The binder covered a largely nonpolar surface of an SDR family NAD(P)-dependent oxidoreductase from Streptomycetaceae, where an exposed strand edge lay between helices. Such an edge offers backbone hydrogen bonds to a partner strand, while the helices offer surfaces for side chains to rest on. All structures and outcomes described here were computed, and none was measured in an assay.

Target sequence: MFIGPAQRPTEATGEPNFRGVLHSAREAARPMTAQGSGSIVTMASGAIDTGARGLLCYSVSKAAVVQLTRTLATELGPYGIRANAVAPGFIRTPMTARHNEQTQARAEEALIRAAPLGRVGSPEDVAGSVLFLASDVSAFTTGQILRPNGGVAMPW

Starting 66-residue minibinder: MTLLEQITEAIMEAKDSGNEENRQKLQSLLEEFLKENPDYGIKSVDVKIFGEDEPGNQFIEIIFRR

Here is the predicted structure of the unmutated complex.
Amino acid sequence: MFIGPAQRPTEATGEPNFRGVLHSAREAARPMTAQGSGSIVTMASGAIDTGARGLLCYSVSKAAVVQLTRTLATELGPYGIRANAVAPGFIRTPMTARHNEQTQARAEEALIRAAPLGRVGSPEDVAGSVLFLASDVSAFTTGQILRPNGGVAMPW
Amino acid sequence: MTLLEQITEAIMEAKDSGNEENRQKLQSLLEEFLKENPDYGIKSVDVKIFGEDEPGNQFIEIIFRR
């Protein structure tokens, strides 16, 4: 359950959407239980780690993804199925070259100064995290949130 | 652009603007990557998007099966 868009939060809470996610996870689990393996990756956002102005509904929705992921991990773990979330930081892609370039450039500079790695994310940084969670090299990782954010945020 | 770069773009687009076109694009790219990289030991991938087509109302599951 989470607050949807400001104008219609209760009817847009996504109650059927949570059932769809649960149903999808259960259906995926059936063939995976015979194999004793499988990996589900959900997408959250770095907004789960901040109280940024103007992101109330967005950040709450992405925090719901985190809790959903934890619950899936608990329920599917006995079947050998892992569930983890990826919470990207700012990732520069060709599609993020917005036409409001000066505002974007100032925000990007602040993020670069805040990031221990001294840069915003590159195009392959998110895919690498997803594929890591898909593979056996992360076999002992479930219920976790992986944060490819260059160190901008270090939540516990 | 490399395939990993295309996958990242598709993920970032789909997680905040989920529709069937974006789902299918991400699905196809992941399938292509796994076909080119059989050492992952993954037989199939299934991308699911749930929620309304508004920012912050989508839930994306990427299901990897061995």
């Amino acid at each position: 359950m989470f607050i949807g868009p400001a104008q219609r939060p209760t009817e847009a809470t996504g109650e059927p959407n949570f059932r769809g996610v649960l149903h999808s996870a259960r259906e995926a689990a059936r063939p995976m239980t015979a194999q004793g393996s499988g990996s589900i990756v959900t997408m959250a956002s770095g907004a789960i780690d901040t109280g940024a102005r103007g992101l109330l509904c967005y950040s709450v929705s992405k925090a719901a993804v985190v809790q959903l992921t934890r619950t899936l991990a608990t329920e599917l773990g006995p079947y050998g199925i892992r569930a983890n979330a990826v919470a990207p930081g700012f990732i520069r892609t060709p599609m993020t070259a917005r036409h409001n370039e000066q505002t974007q450039a100032r925000a990007e500079e602040a993020l670069i100064r805040a990031a221990p790695l001294g840069r915003v994310g590159s195009p392959e940084d998110v895919a690498g995290s997803v594929l890591f969670l898909a593979s056996d090299v992360s076999a002992f990782t479930t219920g976790q949130i992986l944060r490819p954010n260059g160190g901008v945020a270090m939540p516990w | 652009m490399t395939l990993l770069e295309q996958i990242t773009e598709a993920i970032m687009e789909a997680k905040d603007s989920g529709n069937e076109e974006n789902r299918q694009k991400l699905q196809s790219l992941l399938e292509e990557f796994l076909k080119e990289n059989p050492d992952y030991g993954i037989k199939s991938v299934d991308v699911k998007i749930f929620g309304e087509d508004e920012p912050g109302n989508q839930f994306i599951e990427i299901i990897f099966r061995r």

The binder's second strand paired with target Ser39, Val41 and Met43, and its first helix lay across target Pro123 to Ala127. Each variant was compared with the baseline, the best design up to that point. Throughout, mutated residues belong to the binder, and the residues they touched belong to the target.

The first variant had glutamate in place of Lys15, isoleucine in place of Glu52, serine in place of Asp53 and leucine in place of Ile62. Lys15 had touched Met43, Tyr58, Lys62 and Pro88, Ile62 had paired with Val41, and the other two had made little contact. The predicted effect was positive, and this became the baseline. In a shifted pose, Glu15 formed a salt bridge with target Lys62, Ile52 met Phe18 and Ser61, and Leu62 added packing on Val41. Charge pairing and nonpolar burial may both have helped.

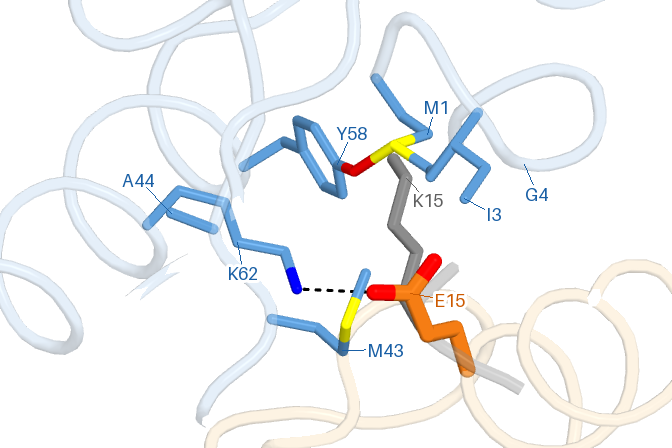
Glutamate in place of Lys15 near target Met43, Tyr58 and Lys62, with the old side chain gray, the new one orange and target residues blue. In every panel, a dashed line is a polar contact in that particular model; a bond that most other predictions lack is treated as absent in the text.

Next came glutamate in place of Phe50, tyrosine in place of Leu62 and isoleucine in place of Arg66. Phe50 had rested on Val21, Ser24 and Ala25, Leu62 on Val41, and Arg66 had formed a salt bridge with Asp136. The predicted effect was neutral, so the baseline stood. Glu50 hydrogen-bonded to Ser24, Tyr62 kept the strand pairing, and Ile66 lay against Ser135 and Asp136, perhaps offsetting the lost contacts.

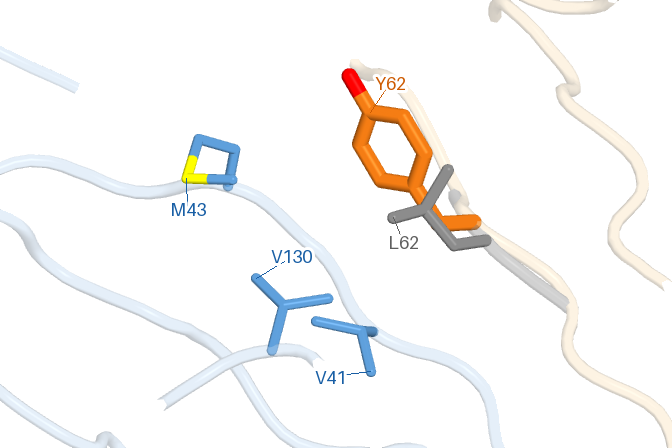
Tyrosine in place of Leu62, with target Val41, Met43 and Val130.

Valine in place of Ile60 was combined with methionine in place of Glu61. Ile60 had paired with Met43, and Glu61 had lain against Ala25 and Ile40. This pair had a positive predicted effect and was carried forward. Val60 preserved the pairing, while Met61 also reached Thr42. A flexible, uncharged chain probably suited this nonpolar patch better than a carboxylate, although neither mutation was tried alone.

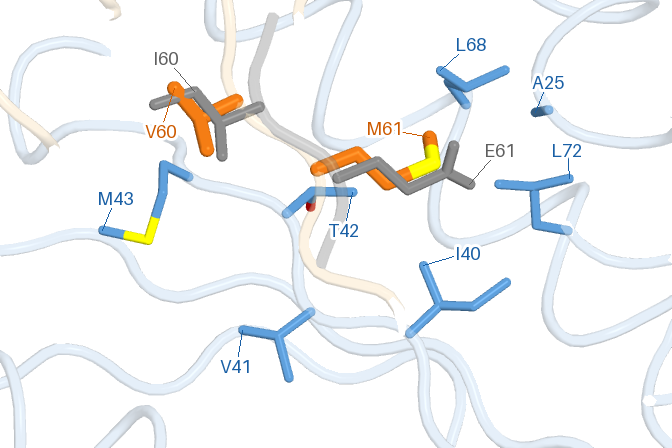
Methionine in place of Glu61 and valine in place of Ile60, near target Ala25, Ile40, Thr42 and Met43.

Leucine in place of Phe59 and alanine in place of Val60 reduced side chains that had covered Val21, Val65 and Leu68, and Met43, respectively. The prediction was essentially unchanged, and neither was kept. Leu59 settled on Thr42 and Val65, and Ala60 retained its backbone bond, an interaction that needs no large side chain.

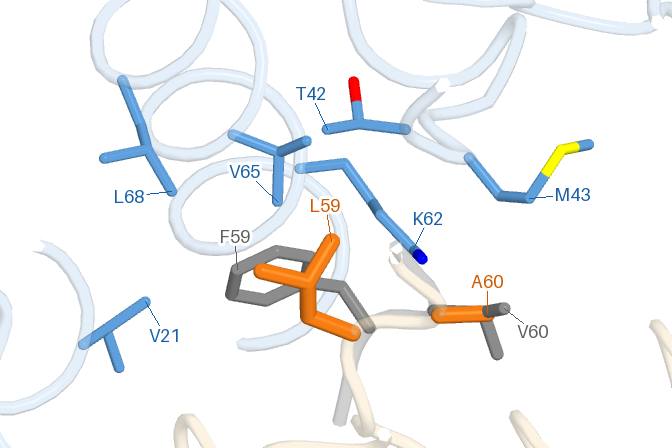
Leucine in place of Phe59 and alanine in place of Val60, near target Val21, Met43 and Val65.

Another variant carried alanine in place of Glu5, which had touched Pro123, and phenylalanine in place of Glu54, which had grazed Gln7 and Cys57. Its predicted effect was negative. Ala5 still touched Pro123 and Phe54 rested on Cys57, so the contacts offered no clear explanation.

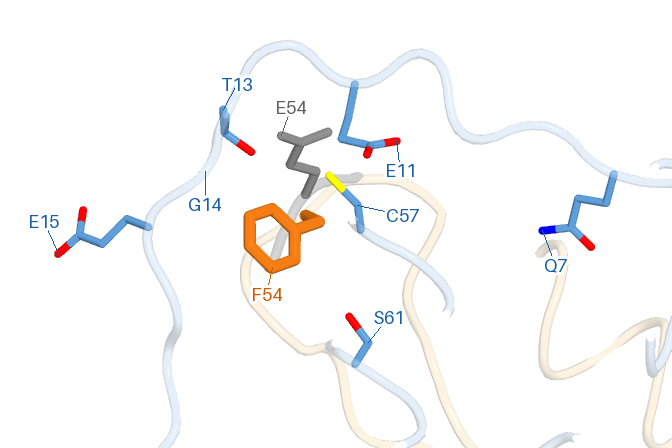
Phenylalanine in place of Glu54, near target Gln7 and Cys57.

Valine in place of Ile52, aspartate in place of Asn57 and arginine in place of Leu62 altered residues that had respectively touched Phe18, hydrogen-bonded to Ser61 and paired with Val41. The predicted effect was strongly negative. The pose moved, the Phe18 and Ser61 interactions faded, and binder Val60 lost its pairing with Met43. Arg62 brought a charge against Met43, which may have disturbed the strand.

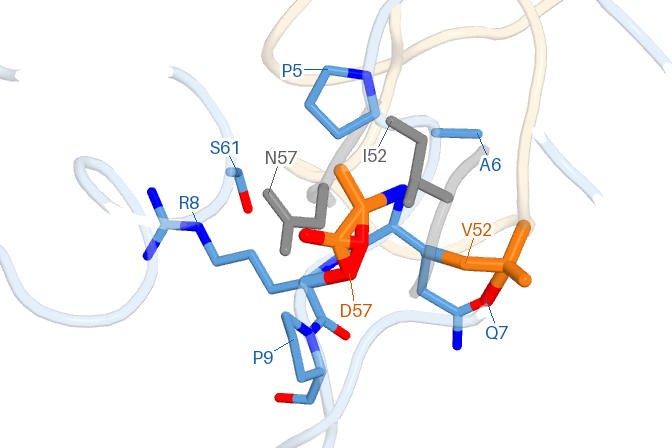
Valine in place of Ile52 and aspartate in place of Asn57, near target Ala6, Gln7 and Ser61, with the old binder overlaid on the new pose.

The seventh variant had glutamate in place of Met1, histidine in place of Glu9, isoleucine in place of Pro55 and tyrosine in place of Arg65. In order, these had touched Pro94; Thr93 and Met95; Thr10 and Ala12; and Pro31 and Met32. Together they were predicted to be neutral. Glu1 and Ile55 made little contact, His9 kept Thr93 without hydrogen bonds, and Tyr65 kept both partners. The lost contacts were apparently dispensable.

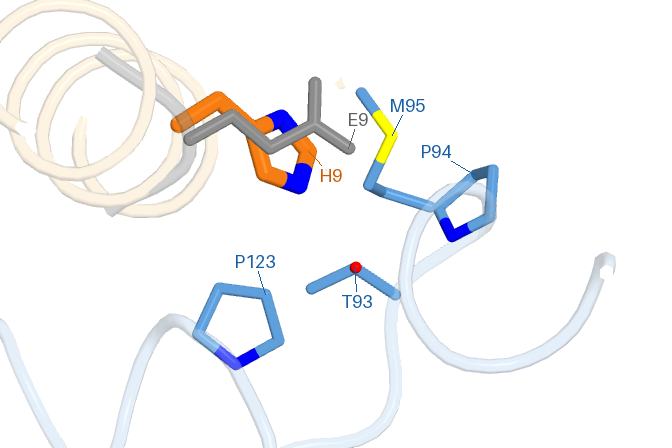
Histidine in place of Glu9, beside target Thr93, Pro94 and Met95.

Aspartate in place of Pro55 accompanied isoleucine in place of both Val60 and Leu62. The proline had touched Thr10 and Ala12, and the strand residues had paired with Met43 and Val41. The predicted effect was negligible. Asp55 only brushed Cys57, and both isoleucines preserved the pairing, as befits a residue that favors strands.

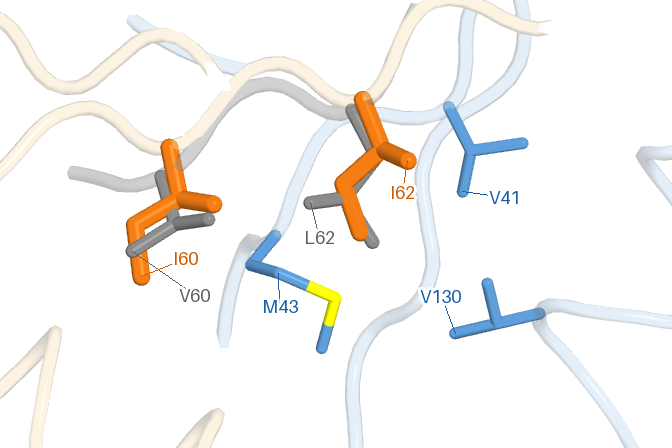
Isoleucine in place of Val60 and Leu62, with target Val41, Met43 and Val130.

Tyrosine in place of Leu4, serine in place of Thr8 and tyrosine in place of Phe33 changed the binder's helices. Leu4 had touched Glu124 and Ala127, Thr8 had touched Val126 and hydrogen-bonded to Pro123, and Phe33 had rested on Leu131. The predicted effect was positive, making this the new baseline. Tyr4 reached Leu131 and hydrogen-bonded to the backbone of Glu124 and Gly128. Ser8 lay against Pro123 and Glu124, and Tyr33 kept Leu131. Tyr4's combination of ring and hydroxyl was a plausible, though unisolated, source of the gain.

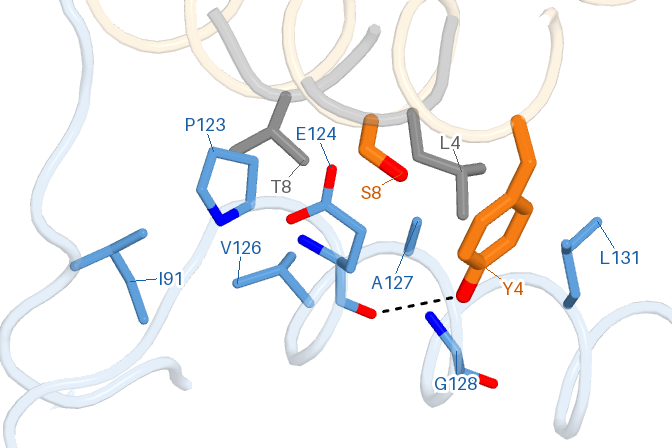
Tyrosine in place of Leu4 and serine in place of Thr8, along target Pro123, Glu124, Gly128 and Leu131.

Leucine in place of Ile11, which had touched Met43 and Ala127, was paired with methionine in place of Glu15, the partner of target Lys62. Here the predicted effect was negative. Both new residues touched only Met43, so losing the Ala127 contact, the salt bridge or both may have been responsible.

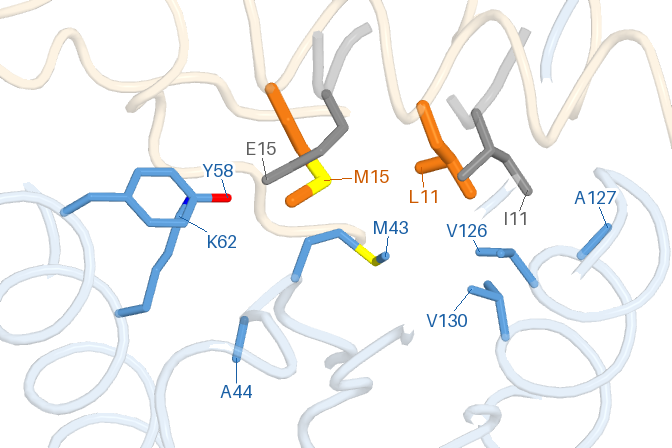
Leucine in place of Ile11 and methionine in place of Glu15, near target Met43, Lys62 and Ala127.

Aspartate in place of Glu9, then touching Pro94 and Pro123, came with isoleucine in place of Val60, opposite Met43. A large negative effect was predicted. Asp9 hydrogen-bonded to Thr93 and Met95, but the pose shifted and binder Tyr4 lost its hydrogen bonds. Because Ile60 had been tolerated earlier, the shorter, less helix-friendly aspartate was the likelier cause.

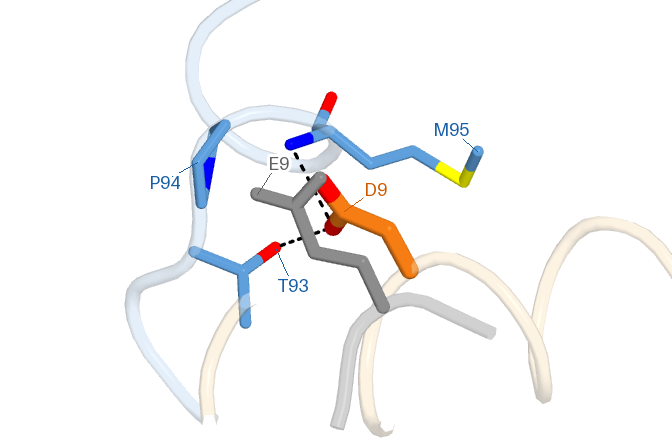
Aspartate in place of Glu9, near target Thr93, Pro94 and Met95, with the old binder overlaid on the new pose.

The following variant had valine in place of Met12, glutamine in place of Ser53 and phenylalanine in place of Met61. Met12 had spanned Ile91, Thr93, Pro123 and Val126, Ser53 had made only glancing contacts, and Met61 had touched Ala25, Ile40 and Thr42. The predicted effect was sharply negative. In a displaced pose, Val12 reached only Met95, Gln53 made no steady contact, and Phe61 exchanged Ile40 for Leu72. Valine was probably too short to substitute for methionine.

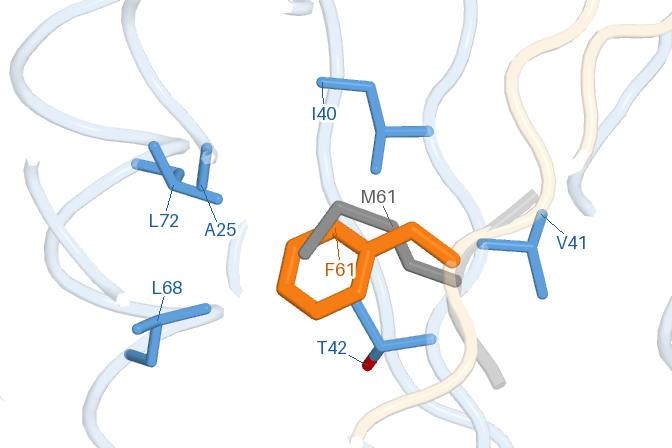
Phenylalanine in place of Met61, among target Ala25, Ile40, Thr42 and Leu72.

Arginine in place of Glu15, leucine in place of Tyr40 and methionine in place of Phe59 involved the respective contacts with Lys62, with Leu131, and with Val21, Val65 and Leu68. On balance the predicted effect was neutral. Arg15 touched Met43 and hydrogen-bonded to the Ala44 backbone, Leu40 grazed Ser135, and Met59 kept the phenylalanine's partners. The salt bridge thus seemed replaceable.

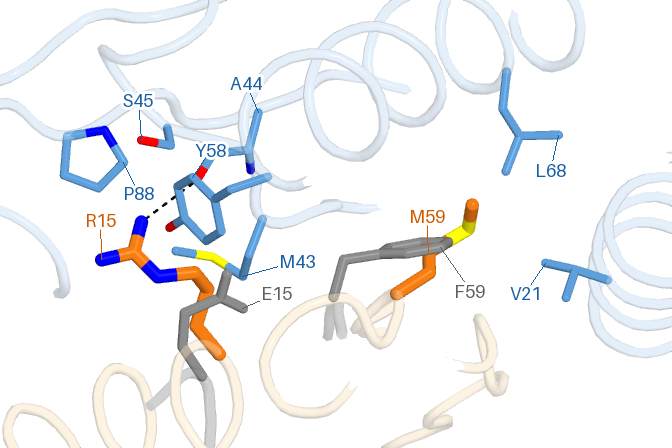
Methionine in place of Phe59 and arginine in place of Glu15, near target Val21, Met43, Ala44 and Leu68.

Aspartate in place of Glu9 was then combined with glutamate in place of Met61 and isoleucine in place of Leu62. The old residues had touched Pro94 and Pro123; Ala25, Ile40 and Thr42; and Val41. This gave a strongly negative predicted effect. Asp9 made only faint contact and Glu61 lost Thr42, while Ile62 stayed paired. With isoleucine previously tolerated, suspicion fell on the two carboxylates.

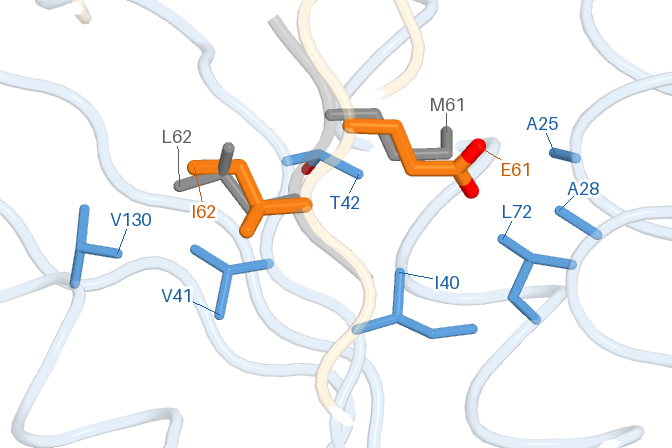
Glutamate in place of Met61 and isoleucine in place of Leu62, near target Ala25, Ile40, Val41 and Thr42.

Glutamine in place of Tyr33, on Leu131, was tried with histidine in place of Phe50, on Val21 and Ser24. The predicted effect was markedly negative. Both kept their partners, and His50 added Gly20 and a hydrogen bond to Ser24, but binder Tyr4 lost its hydrogen bonds. Since polar glutamate had been tolerated at position 50, losing the ring at 33 may have mattered more.

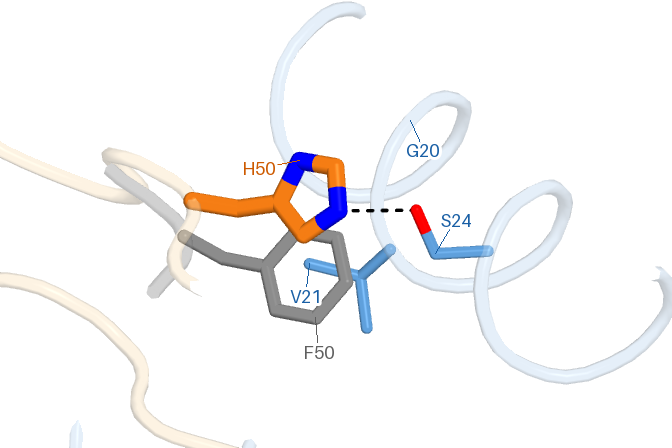
Histidine in place of Phe50, against target Gly20, Val21 and Ser24.

Leucine in place of Ile52, which had touched Phe18 and Ser61, accompanied tyrosine in place of Arg66, which had bonded to Gln35 and Asp136. The predicted effect proved negative, although Leu52 added Val21 and Tyr66 hydrogen-bonded to Arg82 and Ala134. The lost salt bridge was an incomplete explanation, because an earlier variant had shed it without penalty.

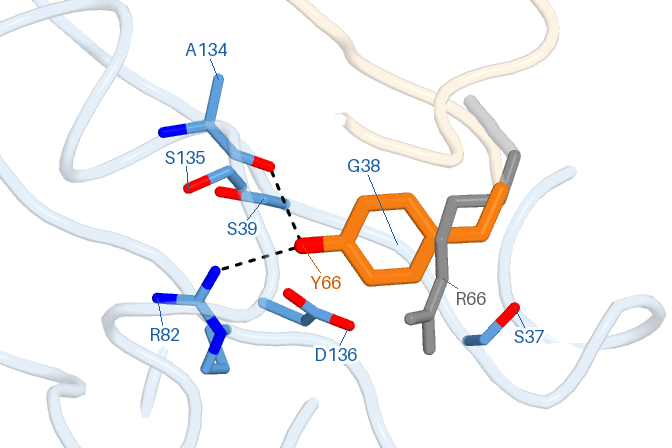
Tyrosine in place of Arg66, near target Ser37, Arg82, Ala134 and Asp136.

A further variant had arginine in place of Gln58, glutamate in place of Leu62, alanine in place of Phe64 and isoleucine in place of Arg66. These had bonded to Lys62, Val41, Ser39 and Asp136, respectively, and Phe64 had also covered Val41, Val130 and Ala134. The predicted effect was heavily negative. Arg58 lost its bond and Ile66 the salt bridge, while Ala64 packed only against Ala134. The strand pairing survived, suggesting that it could not offset the missing ring and the charge at Glu62.

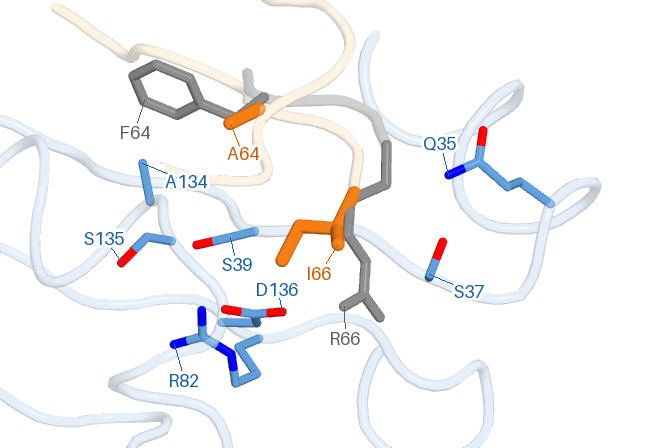
Alanine in place of Phe64 and isoleucine in place of Arg66, near target Ser39, Ala134 and Asp136.

The best design was therefore the ninth variant, which also carried the mutations of the first and third. It was predicted to be far better than the start, with a confidently modelled interface.

Final sequence: MTLYEQISEAIMEAEDSGNEENRQKLQSLLEEYLKENPDYGIKSVDVKIFGISEPGNQFVMLIFRR

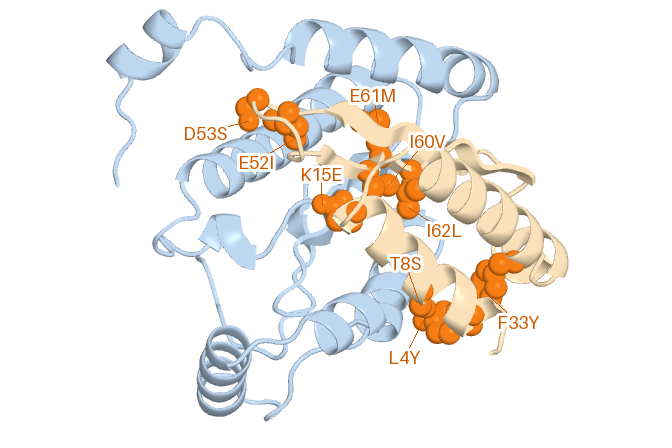
The final complex, with the target pale blue, the binder pale orange and side chains that differ from the start as orange spheres.

The predictions favored a binder strand paired through positions 60, 62 and 64 with target Met43, Val41 and Ser39. Its preferred side chains were small or branched nonpolar ones at 60, uncharged ones at 62, methionine at 61 and phenylalanine at 64, with nonpolar residues at 52 and 59 covering target Phe18 and Val65. On the binder's helices they favored tyrosine at 4, isoleucine at 11, methionine at 12, an aromatic ring at 33, and a polar partner at 15, such as glutamate for target Lys62. Because mutations came in groups, each preference remained an inference. The predictions argued against aspartate at 9, charges at 61 or 62, much smaller residues at 12 or 64, and changes that loosened binder Tyr4 from the target backbone.